# Tuning a minibinder against a pyridoxamine 5'-phosphate oxidase domain protein

The surface covered by the binder combined aromatic and polar side chains from helices, strands and loops. It belonged to a pyridoxamine 5'-phosphate oxidase N-terminal domain-containing protein from the Terrabacteria group. All structures and binding effects described here were predicted by a model, and experiments might show something different.

Target sequence: MSRRDQIRMTDEEIRAFLEEQRTLQVATIDHDGYPHLVAMWYVLINDEIAFWTYAKSQKAVNLRRDPRLTCLVEAGQRYDELRGVQVKGKAVMSDDPATVLHLGEAIWERYTGPLNENTRSMVEAQATKRVAIFVKPVEITSWDHRKLGGAY

Starting binder, 63 residues: GVEELIEAVKKFKKSRSDEDAERVMFLISKLFIEGKVDVEEARRITKGADNELIDKLIEFLAQ

Computed backbone of the complex, before any changes:
Amino acid sequence: MSRRDQIRMTDEEIRAFLEEQRTLQVATIDHDGYPHLVAMWYVLINDEIAFWTYAKSQKAVNLRRDPRLTCLVEAGQRYDELRGVQVKGKAVMSDDPATVLHLGEAIWERYTGPLNENTRSMVEAQATKRVAIFVKPVEITSWDHRKLGGAY
Amino acid sequence: GVEELIEAVKKFKKSRSDEDAERVMFLISKLFIEGKVDVEEARRITKGADNELIDKLIEFLAQ
């Protein structure tokens, strides 16, 4: 068994890790071929990564031109604690008002707290300038260095 | 306006009430969508308010 096989996460471990972590690193392809890299908040929709962003942002412009993106979620300070999930995928973008709103509400609830009448109205206002991005996986790579050391 | 947000923050710092925090959040959201304040200005104006939900709103707006 290779080290890569030994440290690979199961599907259940990947889902749990993505539900636990809070920051998504998103790389998109700029017009000159350099990666554009930003940190984003995200949610899981049907076990797939989703986020929203300003419709006029650089990442949204990049994804309209080329839908390929790479996402990374990682944790750990020391080598023996490193964990990560990398998703190579293609973006499916939606500007449908209901879709964008529902995604914004999910992000609010995950990161800030329960919605009420006031905060729902705030999310509704913000949704008018945003697009929803759904990441369709092409290849998922994962590692959990806590599995190093053999017998477990 | 921005002056109204500044006064709402001063009031909240004094009262620490939920209602005053909600007023600050409402004004931030409104001024942000109107293009009258950005994330940096919102952080500057709310510096010292020490309220987790206000801070989370501003980070949400940056998304």
């Amino acid at each position: 068994m290779s080290r890569r096989d030994q440290i690979r996460m199961t599907d259940e471990e990947i889902r749990a890790f993505l539900e636990e972590q809070r920051t998504l690193q998103v790389a998109t392809i700029d017009h000159d071929g350099y990666p554009h890299l930003v940190a984003m908040w995200y949610v899981l929709i049907n076990d797939e990564i989703a986020f929203w962003t300003y419709a006029k942002s650089q990442k949204a412009v990049n994804l309209r031109r080329d839908p390929r993106l790479t996402c990374l979620v990682e944790a750990g300070q020391r080598y023996d604690e490193l964990r990560g999930v990398q998703v190579k995928g293609k973006a499916v973008m939606s500007d449908d008002p209901a879709t964008v709103l529902h995604l914004g509400e999910a992000i609010w609830e995950r990161y800030t707290g329960p919605l009420n009448e006031n905060t729902r109205s705030m999310v509704e206002a913000q949704a008018t300038k945003r697009v929803a991005i759904f990441v369709k996986p092409v290849e998922i790579t994962s590692w959990d260095h806590r599995k190093l050391g053999g017998a477990y | 306006g921005v002056e109204e947000l500044i006064e709402a923050v001063k009031k909240f710092k004094k009262s620490r009430s939920d209602e005053d925090a909600e007023r600050v959040m409402f004004l931030i959201s409104k001024l942000f969508i109107e293009g009258k304040v950005d994330v940096e200005e919102a952080r500057r104006i709310t510096k010292g308010a020490d309220n987790e939900l206000i801070d989370k709103l501003i980070e949400f707006l940056a998304q």

The binder initially used mainly its second and fourth helices. Helix 2 lay along the target's Asn118, Met122 and Gln126. On helix 4, Leu57 met the target's Trp108 and Met122, while Phe60 sat among the target's Trp41, Trp52, Ile107, Trp108, Val123 and Gln126. Each candidate was made from, and compared with, the best design so far, called the current lead.

## 1. E52K

The predicted effect of E52K was neutral. Neither glutamate nor lysine at this helix 4 position kept a lasting contact with the target, which probably explains why the charge reversal mattered little. The starting design remained the current lead.

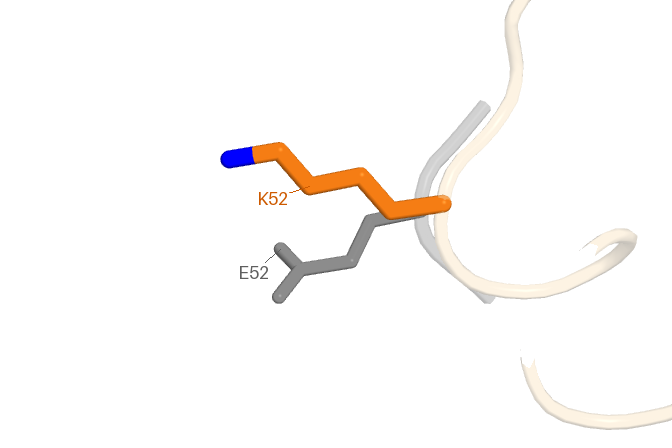
E52K, with the old side chain gray and the new one orange; target residues, blue in the close-ups, are too distant to appear here. In every panel, a dashed line is a polar contact in that particular model; some don't hold up in repeat predictions, and the text doesn't count them.

## 2. L53F

L53F had a negative predicted effect and was dropped. The binder's Leu53, on helix 4, had only grazed the target's Thr112, and phenylalanine found no stable contact. The ring apparently added bulk without reaching a useful surface.

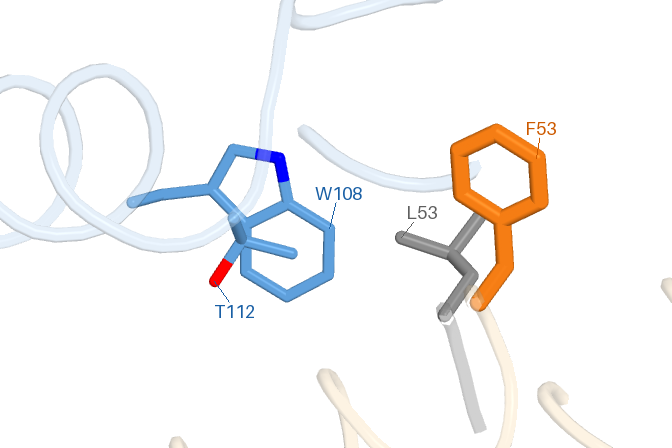
L53F beside the target's Trp108 and Thr112.

## 3. M25K and L61I

Together, M25K and L61I were negative in the prediction and were not kept. Lysine on helix 2 still rested against the target's Met122, and isoleucine on helix 4 preserved contacts with the target's Gln126 and Arg130. However, the binder's Ile33 lost touch with the target's Lys129. A charge beside nonpolar Met122 may have been costly, though this candidate alone could not separate the mutations.

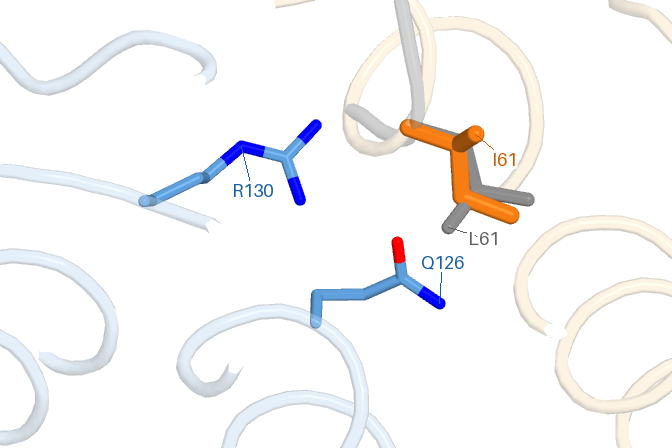
L61I with the target's Gln126 and Arg130.

## 4. E52K and K56G

Pairing E52K with K56G gave a positive predicted effect, and both entered the current lead. Binder position 52 again had no lasting target contact. On helix 4, Lys56 had leaned against the target's Thr112, whereas glycine only brushed that residue and the target's Trp41. Since E52K alone was neutral, K56G was the likely contributor, perhaps by removing a long, charged side chain from a tight spot.

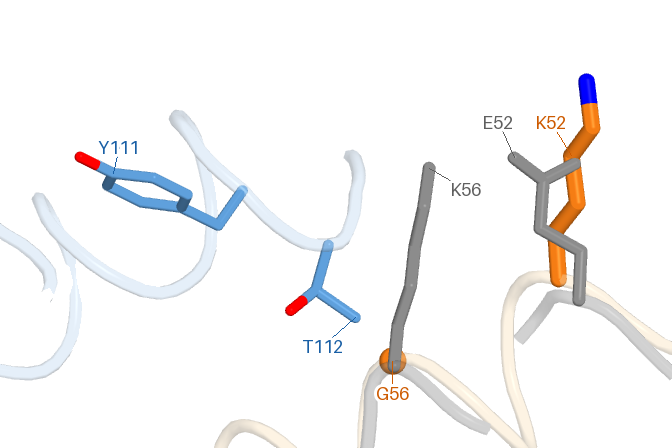
K56G and E52K, shown with the target's Tyr111 and Thr112.

## 5. L61N

For L61N, the predicted effect was strongly negative. In the current lead, Leu61 lay against the target's Gln126 while its backbone hydrogen-bonded to the target's Tyr54 and Arg130. Asparagine replaced all this with a hydrogen bond to Gln126, apparently a poor exchange. Leucine stayed.

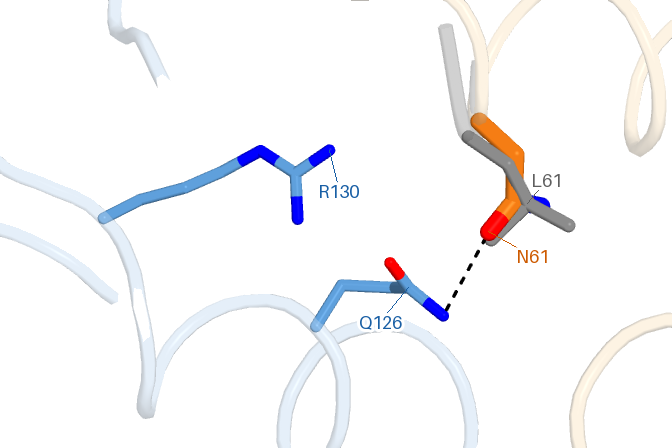
L61N near the target's Gln126 and Arg130.

## 6. F60L

F60L produced a large negative predicted effect and was discarded. The binder's Phe60 had nestled in the pocket lined by the target's Trp41, Trp52 and Trp108. With leucine, the binder could not be placed reliably, so no new contacts could be read. The smaller, nonaromatic side chain probably failed to fill that space.

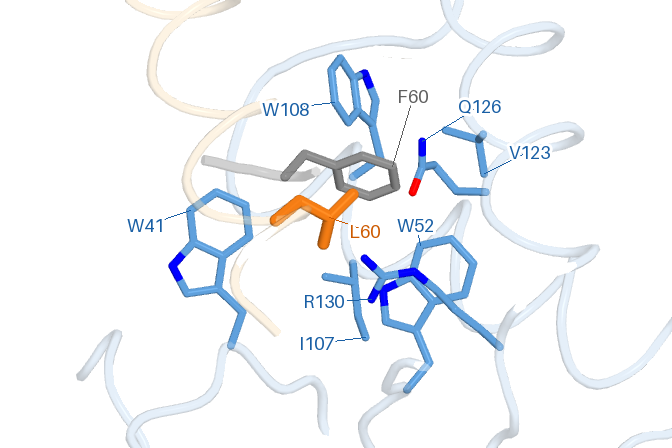
F60L among target residues including Trp41, Trp52 and Trp108.

## 7. S29D

The prediction for S29D was negative, so serine was retained. Aspartate kept this helix 2 position against the target's Met122 and added a hydrogen bond to the target's Gln126, which lost its contact with the binder's Ile33. That loss, or the cost of partly burying a charge, may have outweighed the new bond.

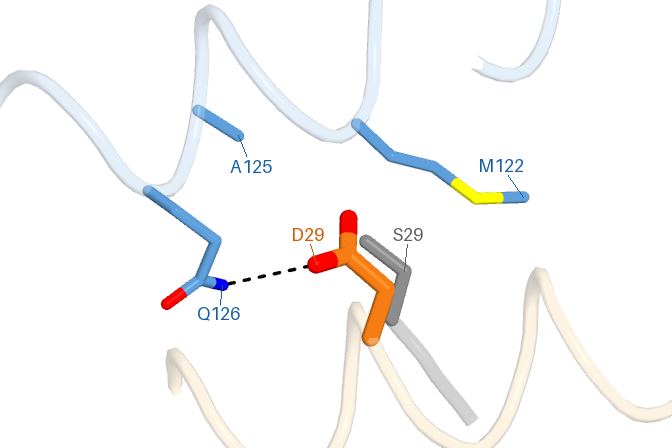
S29D facing the target's Met122, Ala125 and Gln126.

## 8. L61I

On its own, L61I was neutral in predicted effect, leaving the current lead unchanged. Isoleucine, as large and nonpolar as leucine, maintained contact with the target's Gln126 and the backbone bonds to its Tyr54 and Arg130. This pointed to M25K as the liability in candidate 3, although the lead had changed since then.

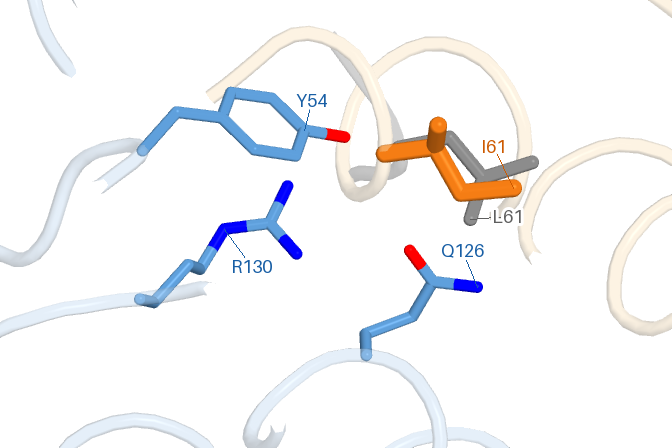
L61I alongside the target's Tyr54, Gln126 and Arg130.

## 9. E59L and Q63F

The combination of E59L and Q63F was predicted to be strongly negative and was set aside. On helix 4, Leu59 touched the target's Trp41 as glutamate had. At the binder's tail, Phe63 spread across the target's Ala39, Met40 and Trp41, and the backbones of binder residues 60 and 63 gained bonds to the target's Arg130. However, glutamine's hydrogen bond to the Trp41 backbone disappeared. Losing that bond or the glutamate's charge may have mattered more than the added contacts.

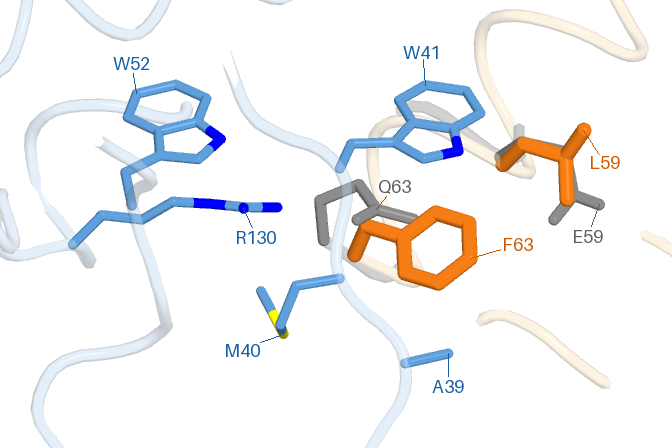
Q63F and E59L with target residues including Ala39, Met40, Trp41 and Arg130.

## 10. L57F and F60I

A strongly negative predicted effect followed L57F with F60I, and neither was kept. The binder's Leu57 had rested on the target's Trp108, beside the pocket holding the binder's Phe60. The candidate had no dependable bound arrangement. Given F60L, removing the ring at position 60 was a plausible cause, but L57F was never tested alone.

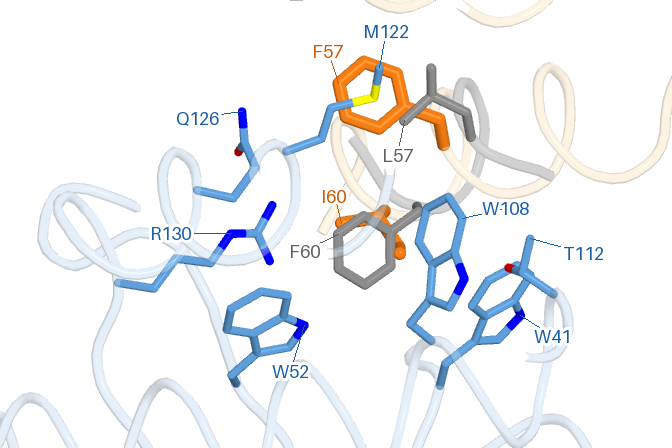
F60I and L57F amid target residues including Trp41, Trp52, Trp108 and Met122.

## 11. I33N

I33N had a positive predicted effect and joined the current lead. On helix 2, isoleucine had lain against the target's Ala125 and Gln126, while asparagine hydrogen-bonded to Gln126. Elsewhere, the backbone of the binder's Gly56 gained a bond to the target's Thr112, and the binder's Glu22 lost one to the target's Asn118. An amide may have suited the polar glutamine better than a hydrocarbon did.

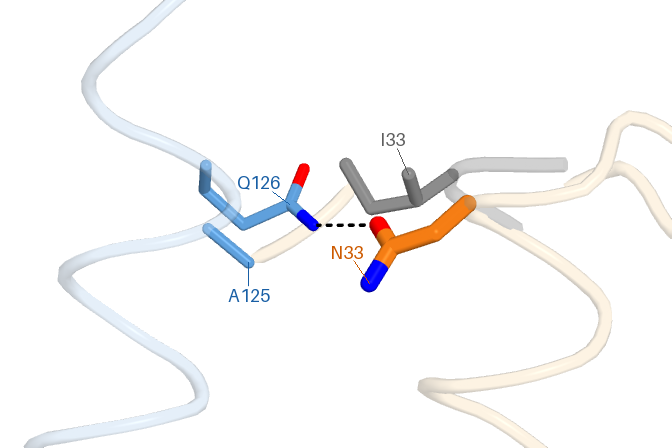
I33N next to the target's Ala125 and Gln126.

## 12. F26L

With F26L, the predicted effect was positive, and the mutation was carried forward. Phe26 on helix 2 had only skimmed the target's Met122, but leucine settled against both Met122 and nearby Asn118. The binder's Glu22 regained its bond to Asn118, and its Leu53 made firmer contact with the target's Thr112. The smaller side chain seemingly let the helices seat more snugly.

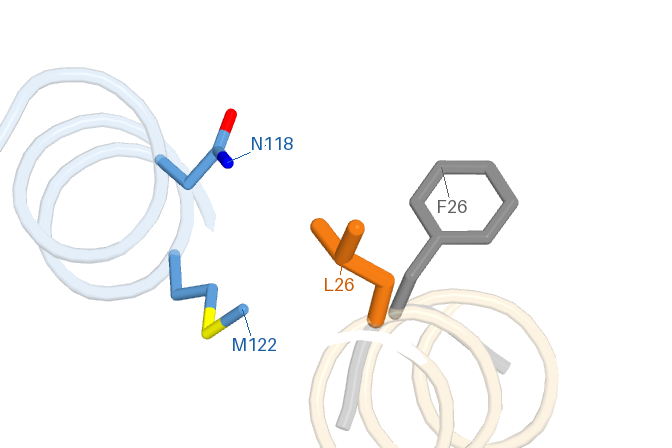
F26L opposite the target's Asn118 and Met122.

## 13. L61Y and Q63L

L61Y plus Q63L came out strongly negative in the prediction and went no further. The original residues had supplied hydrogen bonds to the target's Tyr54, Arg130 and Trp41, whereas the candidate's placement was too uncertain to interpret. Tyrosine may have crowded the site, and a leucine side chain cannot hydrogen-bond as glutamine does, so either could have contributed.

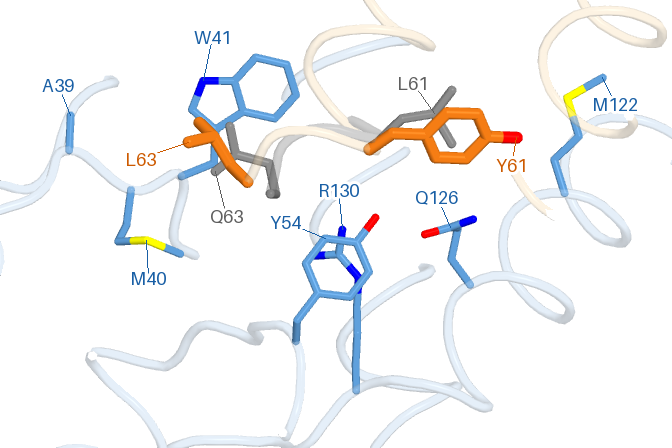
Q63L and L61Y with target residues including Trp41, Tyr54, Gln126 and Arg130.

## 14. G56W

The predicted effect of G56W was large and negative, so glycine stayed. Tryptophan pressed against the target's Thr112, replacing the backbone hydrogen bond there. The binder's Leu53 also lost its contact with Thr112, and its Leu61 lost the bond to the target's Tyr54. As with lysine earlier, a large side chain here probably held helix 4 away from the target.

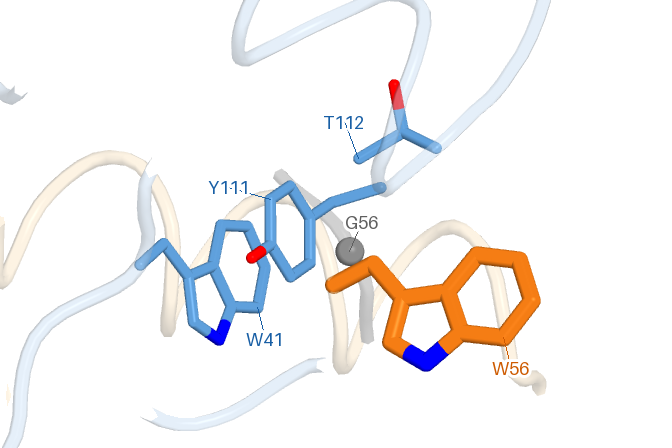
G56W near the target's Trp41, Tyr111 and Thr112.

## 15. F60L and Q63M

Combining F60L with Q63M had a strongly negative predicted effect, and both were discarded. The binder's Phe60 had filled the aromatic pocket and its Gln63 had bonded to the target's Trp41 backbone, but no trustworthy complex emerged after mutation. F60L alone had behaved similarly, leaving the contribution of Q63M unknown.

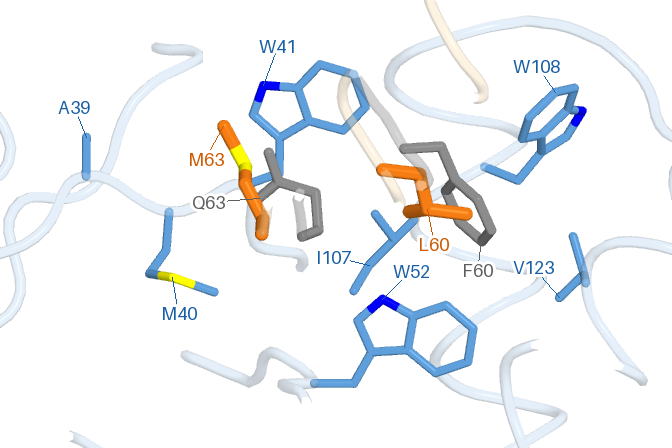
F60L and Q63M among target residues including Met40, Trp41, Trp52 and Trp108.

## 16. S29H and L53K

For S29H with L53K, the predicted effect was positive, making this candidate the current lead. Histidine kept serine's contact with the target's Met122 and also reached its Gln126, both touching it and hydrogen-bonding to it. Meanwhile, the binder's Lys53 only grazed the target's Thr112, where leucine had sat firmly, and its Phe32 eased away from Gln126. Histidine may have offered aspartate's hydrogen bond without the negative charge, but neither mutation was tested separately.

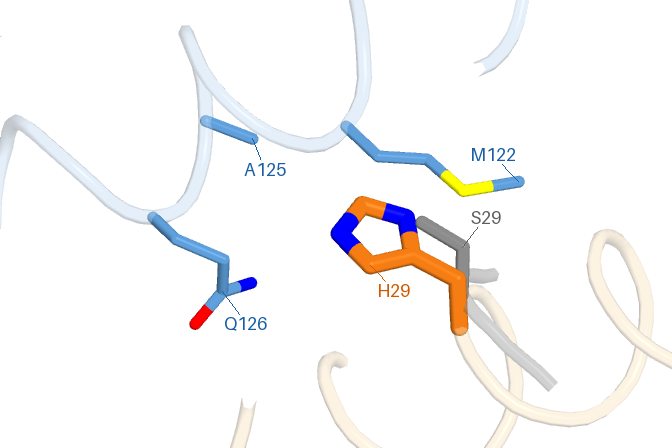
S29H beside the target's Met122, Ala125 and Gln126.

## 17. F32R

F32R was strongly negative in its predicted effect and was rejected. Phe32 on helix 2 had lightly touched the target's Tyr54 and Gln126. Arginine held no lasting contact, although the binder's Asn33 gained a hydrogen bond to the target's Lys129. These modest changes did not explain so large a penalty.

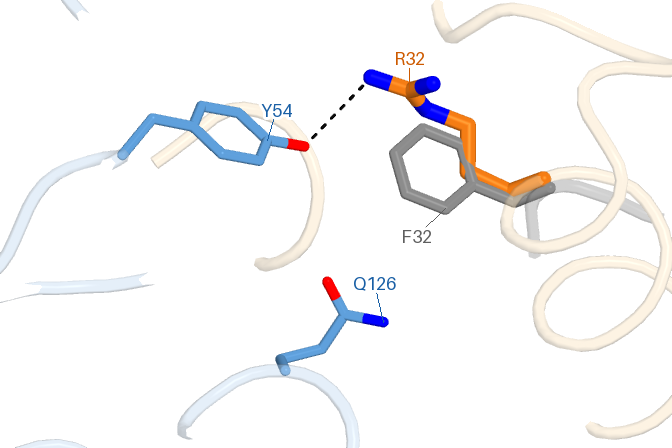
F32R with the target's Tyr54 and Gln126.

## 18. L61F

L61F brought a large negative predicted effect and was not adopted. Phenylalanine retained leucine's contacts with the target's Tyr54, Gln126 and Arg130, but the binder's His29 lost both its close fit and its hydrogen bond with Gln126. The larger ring may have disturbed this partner shared by both helices.

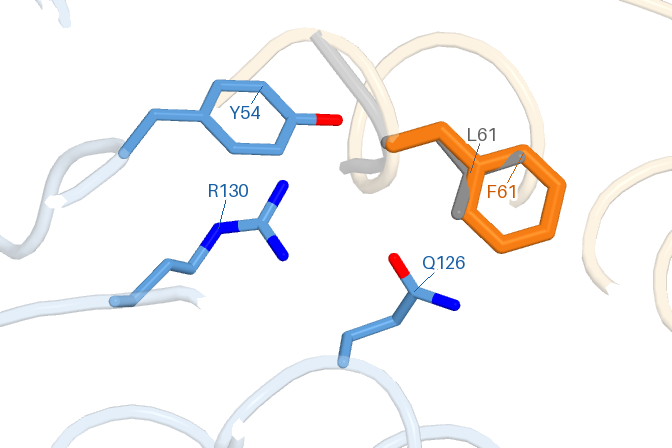
L61F facing the target's Tyr54, Gln126 and Arg130.

## 19. L61V

The predicted effect of L61V was negative, and the current lead stood. Valine made the same contacts as leucine with the target's Tyr54, Gln126 and Arg130, so these offered no explanation. Its shorter side chain may have filled the space less well.

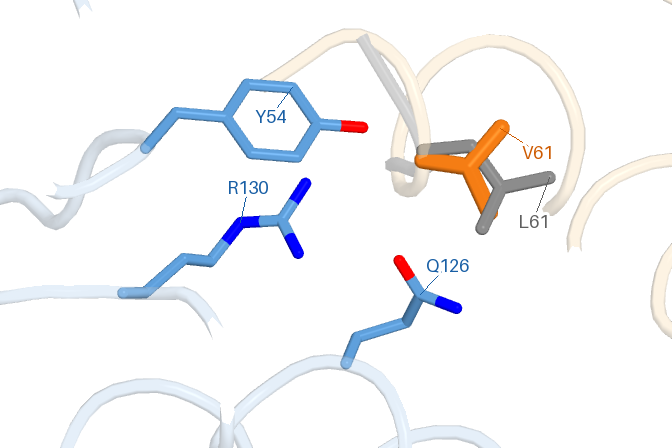
L61V next to the target's Tyr54, Gln126 and Arg130.

## The resulting design

Candidate 16 was the best overall, carrying F26L, S29H, I33N, E52K, L53K and K56G. Their combined predicted effect relative to the start was strongly positive, and the interface was modelled with confidence.

Final binder: GVEELIEAVKKFKKSRSDEDAERVMLLIHKLFNEGKVDVEEARRITKGADNKKIDGLIEFLAQ

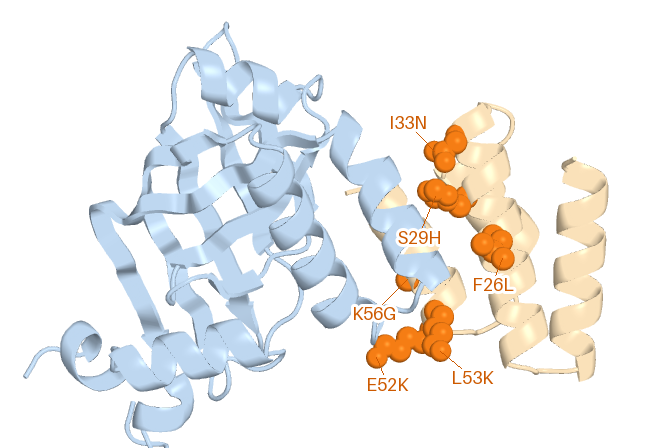
The whole final complex, with the target pale blue, the binder pale orange and side chains that differ from the start as orange spheres.

## What this target wants from a binder

The predictions favored an aromatic anchor on helix 4, with Phe60 in the target's tryptophan-lined pocket and Leu57 beside it. Binder position 61 did best with leucine or isoleucine, which touched the target's Gln126 while the backbone bonded to its Tyr54 and Arg130. Glycine was preferred at position 56, close to the target's Thr112. The binder's Glu59 and Gln63 remained against the target's Trp41, though neither was varied alone.

On helix 2, the predictions favored Leu26 against the target's Asn118 and Met122, and uncharged hydrogen-bonding partners for its Gln126: Asn33 and, with less direct evidence, His29. They also supported keeping the binder's Phe32 and probably its Met25.

The changes to avoid, according to the predictions, were removing the ring at binder position 60, adding bulk at 56, placing a polar, aromatic or smaller residue at 61, and introducing aspartate at 29, arginine at 32 or phenylalanine at 53. An added contact was not enough by itself to improve predicted binding, so each needed weighing against the interactions it displaced.